The target was a DUF4031 domain-containing protein from Actinomycetota, possibly a single domain of it.

Target sequence: MSVYVDQLIDYGETARKRRLPDTRWCHLTADTRQELHRFAARIGLRRTWFQDPVVSGKPWPAKPGSPHARMWHYDLTPGKRAAAIRAGAIEITNTEMSAVMNKEGR

Starting nanobody (both chains numbered sequentially): QVQLVESGGGLVQPGGSLRLSCAASGFTFSDSYFYWVRQAPGKGPEWLSHMDDDGSTIKYTDSVKGRFTISRDNAKNTLYLQMNSLKPDDTAVYYCVALPLSYGPTFYWGQGTQVTVSS

Nothing was measured in the laboratory, so every structure and outcome described here is a computational prediction.

## Candidate 1

Y33D/F107Y weakened the modelled interaction. The binder's Y33, in CDR1, had packed against target H68, while F107, in CDR3, only grazed target Y11 and H68. The variant could not be placed reliably on the target. Replacing a broad aromatic ring with a short, charged side chain plausibly removed support for H68, although the two edits were not separated.

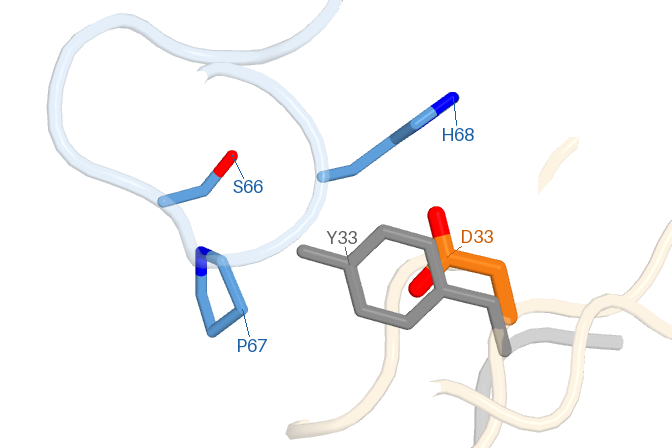
Y33D beside target S66, P67 and H68, with the old side chain in gray, the new one in orange and target residues in blue. Here and below, any dashes link polar atoms that lie close in one sampled model; only those that persist from model to model count as bonds in the text.

## Candidate 2

L101W was predicted to be damaging. This CDR3 leucine had rested on target P67 while its backbone hydrogen-bonded to target S98, linking two helical segments. Tryptophan gave no dependable pose. It is also hydrophobic, so the difficulty may have been fitting its large, rigid ring into a space suited to a smaller aliphatic group.

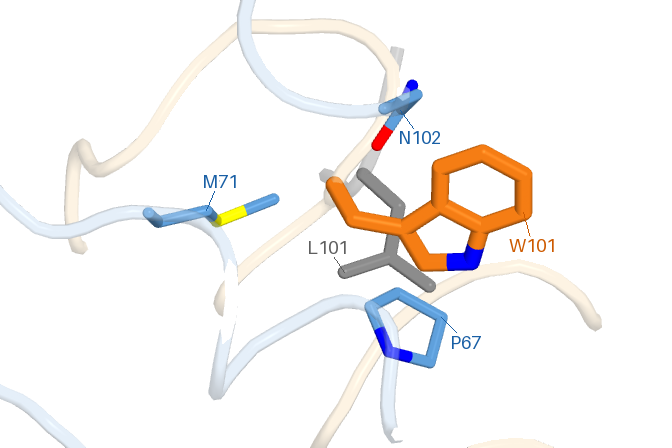
L101W with target P67, M71 and N102.

## Candidate 3

Y33S scored below the current lead, still the starting design, and its placement was uncertain. Serine keeps a hydroxyl but lacks the ring and reach with which tyrosine covered target H68. Because this edit was made alone and added no charge, it suggested that losing the aromatic side chain was itself costly.

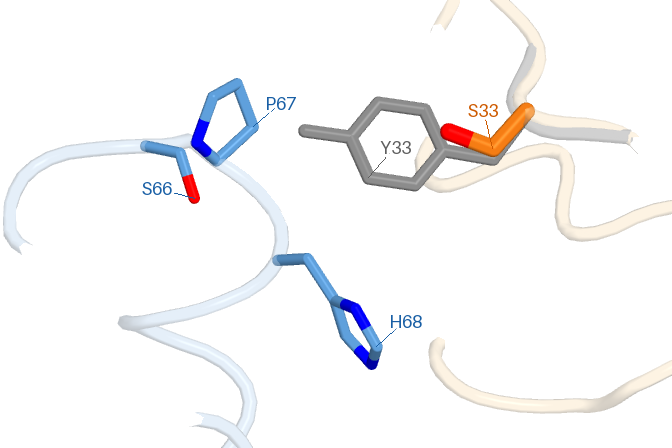
Y33S laid onto the earlier design's pose, near target S66, P67 and H68.

## Candidate 4

The predicted effect of Y35M/P105G was negative. The binder's Y35, in CDR1, had packed on target W60. P105, in CDR3, had nestled among target H27, M71, H73 and M101, with a backbone hydrogen bond to H27. No convincing complex emerged. Methionine gives up aromatic packing, and glycine removes both proline's nonpolar ring and its restraint on the backbone, so either edit could have been responsible.

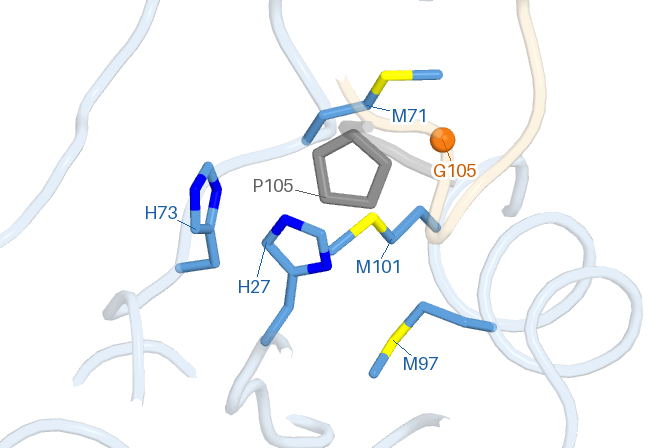
P105G laid onto the earlier design's pose, among target H27, M71, H73, M97 and M101.

## Candidate 5

With T106A, the modelled interaction became stronger. The CDR3 threonine had packed against target I9, whereas alanine lay only lightly against target I9, Y11 and H27. The gains appeared elsewhere in CDR3: L99 now packed on target M71, and the backbones of S102 and Y103 hydrogen-bonded to target S98. Removing a branched side chain may have let the loop settle closer. This candidate became the current lead, and A106 was carried forward.

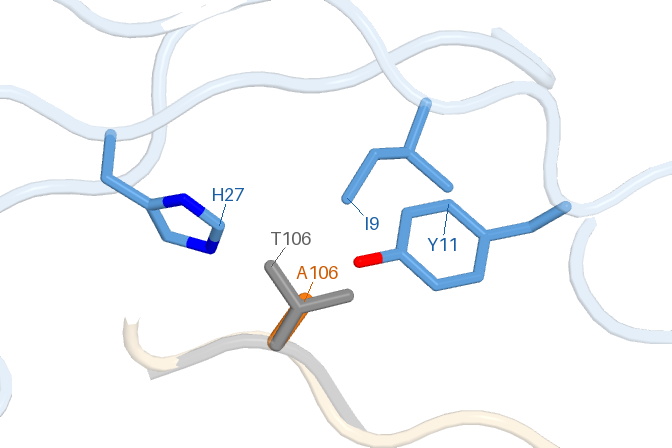
T106A with target I9, Y11 and H27.

## Candidate 6

S102D was predicted to be severely damaging. The binder's S102 had just acquired a backbone hydrogen bond to target S98, and the aspartate variant had no reliable pose. A side-chain change need not remove a backbone bond, so the contacts did not explain the loss. The charge or backbone preferences of aspartate may have suited this particular version of the loop poorly.

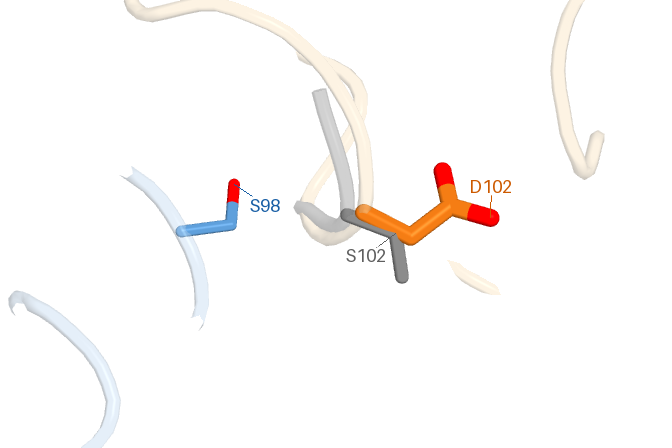
S102D laid onto the earlier design's pose, beside target S98.

## Candidate 7

G104A scored far below the current lead. The backbone of this CDR3 glycine had hydrogen-bonded to target S98 and to the backbone of target N94. Alanine made neither bond and merely brushed target D6, I9, Y11, H27 and N94.

The binder's L99 also lost target M71, and S102 and Y103 lost their bonds to target S98. New contacts formed, with binder Y95 on target K17, Y103 on target I9, and the L101 backbone bonded to target N102, but they did not compensate. The loop's existing arrangement apparently had little tolerance for an added methyl group.

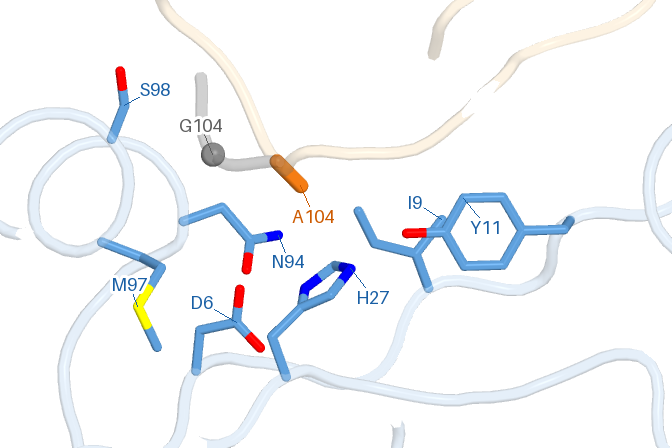
G104A with target D6, I9, Y11, H27, N94, M97 and S98.

## Candidate 8

L101I/S102D made the modelled interaction much weaker. The original binder residues both made backbone hydrogen bonds to target S98, and L101 also packed on target P67. The variant's position could not be established. Since S102D alone had caused a large loss in the same background, the result said little about isoleucine.

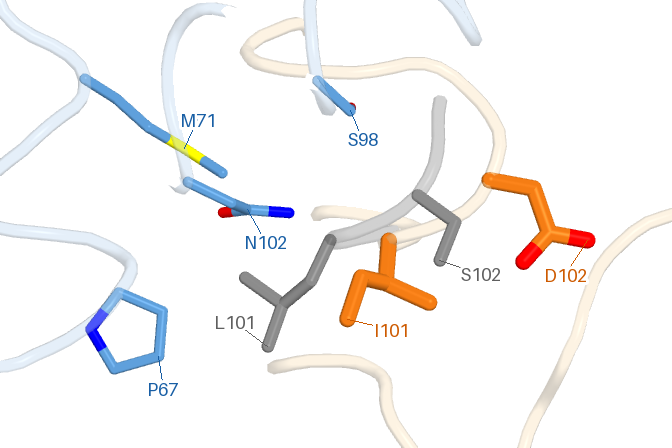
L101I/S102D laid onto the earlier design's pose, with target P67, M71, S98 and N102.

## Candidate 9

S102F/Y103N/P105F had a strongly negative predicted effect, and no credible pose was found. Binder positions 102 and 103 had held target S98 through their backbones, while P105 fitted against target H27, M71, H73 and M101. Two new phenyl rings and the loss of proline's rigidity probably reshaped the loop, but no single edit could be blamed.

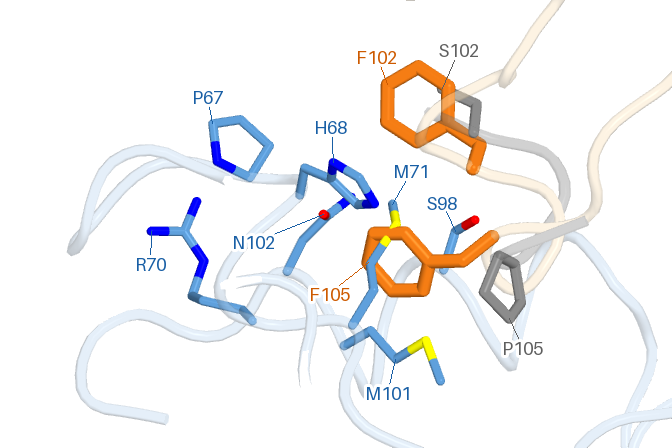
P105F and S102F laid onto the earlier design's pose, with target P67, H68, R70, M71, S98, M101 and N102.

## Candidate 10

Y33N/S102P/A106G fell far below the current lead in predicted strength and left the binding mode unresolved. Asparagine removed the ring that had packed on target H68. Proline removed the backbone NH and restricted the geometry at a position bonded to target S98. Glycine added flexibility where alanine had lightly touched target I9, Y11 and H27. Each could have contributed.

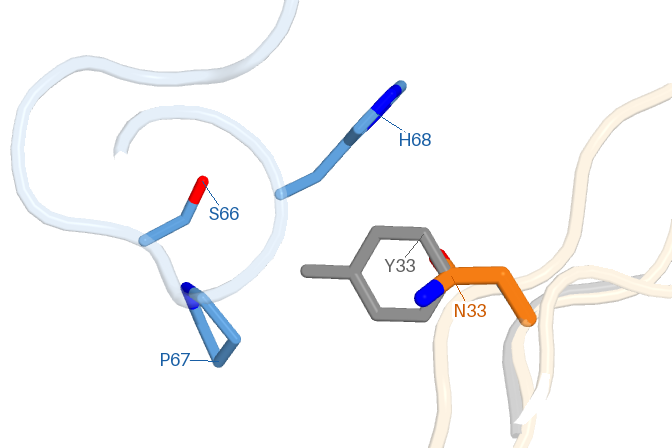
Y33N laid onto the earlier design's pose, near target S66, P67 and H68.

## Candidate 11

G104P sharply weakened the modelled interaction, leaving no trustworthy pose. The binder's glycine had used its backbone to engage target N94 and S98. Proline cannot donate a backbone hydrogen bond or adopt many of the angles open to glycine, which probably made it incompatible with this turn of the loop.

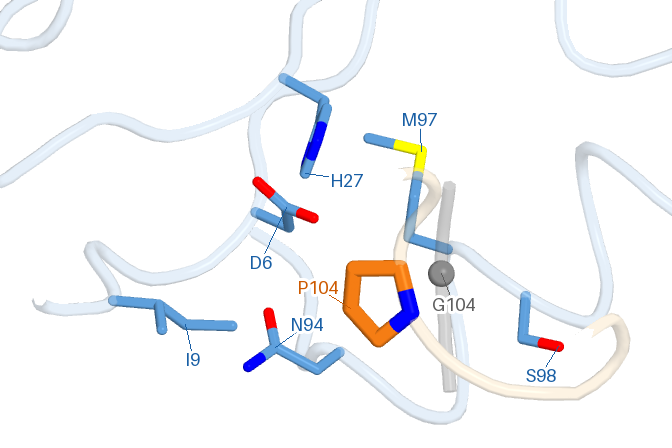
G104P with target D6, I9, H27, N94, M97 and S98.

## Candidate 12

L99F was predicted to be highly damaging. In the current lead, this CDR3 leucine packed against both target H68 and M71, but the phenylalanine variant could not be positioned with confidence. Since the side chain remained nonpolar, shape was the likelier problem: a flat, larger ring may not fit where a branched leucine did.

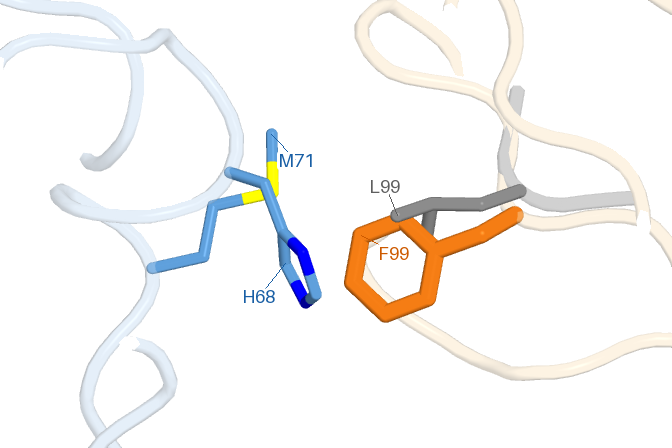
L99F with target H68 and M71.

## Candidate 13

For L101T/Y103Q/G104E, the predicted effect was large and negative. All three binder positions had made backbone hydrogen bonds to target S98, with L101 also packing on target P67 and G104 bonding to target N94. The variant yielded no reliable contacts. Threonine offered less nonpolar surface, and glutamate introduced bulk and charge into a closely fitted turn, though their effects could not be distinguished from that of glutamine.

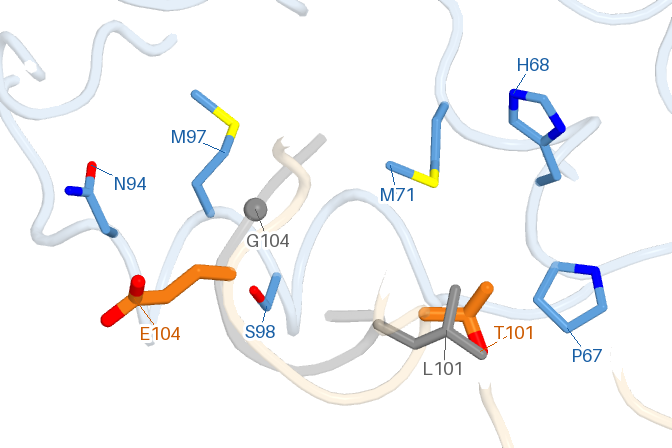
L101T and G104E with target P67, H68, M71, N94, M97 and S98.

## Candidate 14

L101S scored far below the current lead and had no well-defined pose. Serine could in principle keep the backbone bond to target S98, but it is too small and polar to replace leucine's packing on target P67. Together with the tryptophan result, this pointed to a preference for a medium-sized hydrophobic side chain.

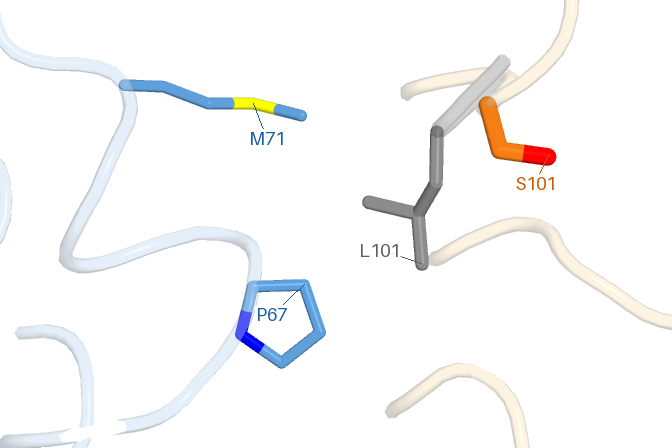
L101S laid onto the earlier design's pose, near target P67 and M71.

## Candidate 15

L101I/Y103R/F107Y was predicted to be advantageous. The binder's I101 kept the packing on target P67 and the backbone bond to target S98, and also reached target M71. R103 lost the backbone bond that tyrosine had made and only skimmed target N94, T95 and S98. Y107 remained peripheral, near target Y11, K58 and H68.

Elsewhere, binder Y33 gained a hydrogen bond to the backbone of target H68, while S102 and G104 lost their backbone bonds to the target. Better nonpolar packing and the Y33 bond may have outweighed these losses, but no edit was isolated. All three were carried forward in the new current lead.

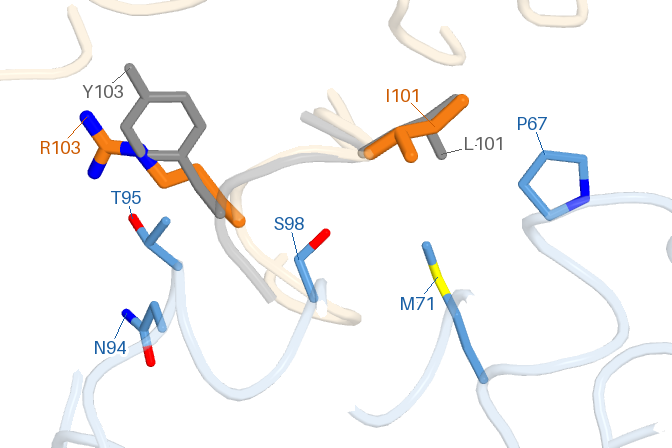
L101I and Y103R with target P67, M71, N94, T95 and S98.

## Candidate 16

P105L made the modelled interaction far weaker. The binder's proline had packed against target H27, M71, H73 and M101, and leucine produced no secure placement. Hydrophobicity alone was evidently insufficient. Proline's compact ring and constrained backbone probably both mattered, consistent with the losses in candidates carrying glycine or phenylalanine here.

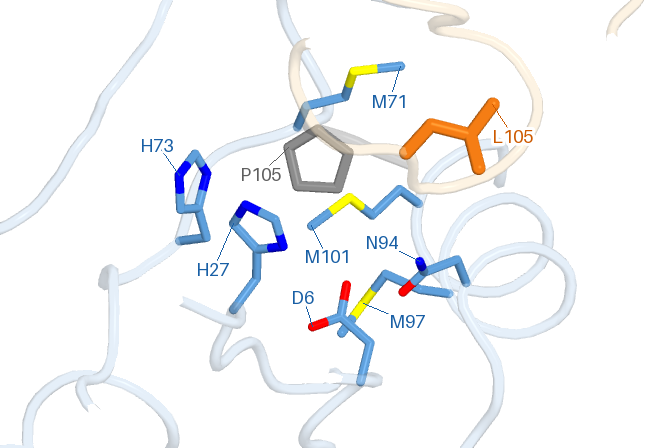
P105L with target D6, H27, M71, H73, N94, M97 and M101.

## Candidate 17

S102D/G104L scored above the current lead. Both binder positions had been making only marginal contact. D102 now formed a backbone hydrogen bond to target S98, and L104 packed on target P67 and M101. Binder Y107 gained packing on target M71, while I101 gave up target M71 and S98 and made a backbone bond to target N102.

S102D and other replacements of G104 had been damaging earlier, when those positions made backbone bonds. With those bonds already gone, the loop may have been free to bring a leucine onto the nonpolar surface. Neither edit could be credited alone, and both were kept.

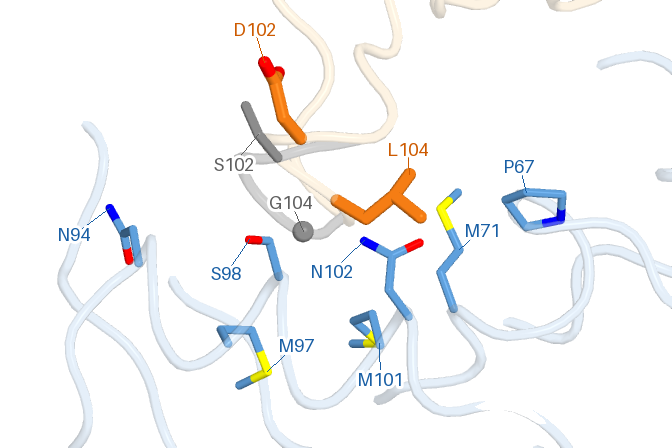
G104L and S102D with target P67, M71, N94, M97, S98, M101 and N102.

## The resulting design

The best design was candidate 17, carrying L101I/S102D/Y103R/G104L/T106A/F107Y, all in CDR3. Its predicted interaction was far stronger than that of the start, although confidence in the interface was only moderate.

Final nanobody: QVQLVESGGGLVQPGGSLRLSCAASGFTFSDSYFYWVRQAPGKGPEWLSHMDDDGSTIKYTDSVKGRFTISRDNAKNTLYLQMNSLKPDDTAVYYCVALPIDRLPAYYWGQGTQVTVSS

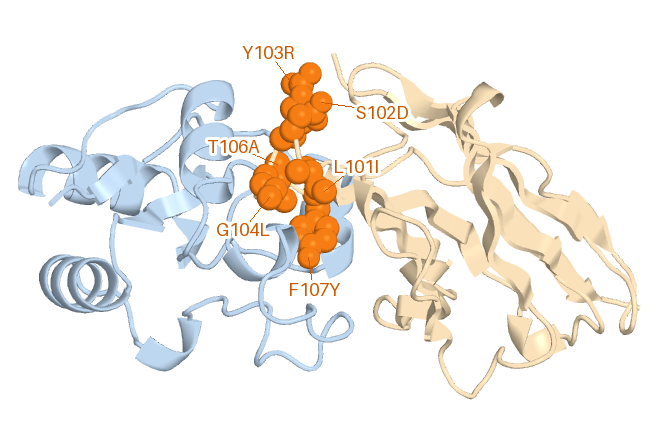
The final complex, with the target in pale blue, the binder in pale orange and side chains that differ from the start as orange spheres.

## What the target favored

The predictions favored close-fitting nonpolar side chains against target P67, H68, M71 and M101. On the binder, this meant leucine at 99, isoleucine or leucine at 101, and proline at 105, which also covered target H27. Tyrosine suited position 33, where it both packed on target H68 and bonded to its backbone. Alanine was preferred to threonine at 106, and Y107 ultimately added packing on target M71. Target S98 and N102 were engaged through the CDR3 backbone.

Unchanged binder residues supplied the rest of the modelled interface, though none was tested alone. Y35, W47, H50 and K59 surrounded target W60. D52 formed a salt bridge and T57 a hydrogen bond with target K63, while framework Q39 and Y95 bonded to target K17 and W109 packed on target T14.

The predictions argued against small polar residues at binder positions 33 and 101, large aromatic rings at 99 and 101, and replacing P105. Positions 102 and 104 depended on context: serine and glycine were preferred while their backbones gripped the target, and aspartate and leucine were favored only as a pair, in the loop already carrying I101, R103 and Y107.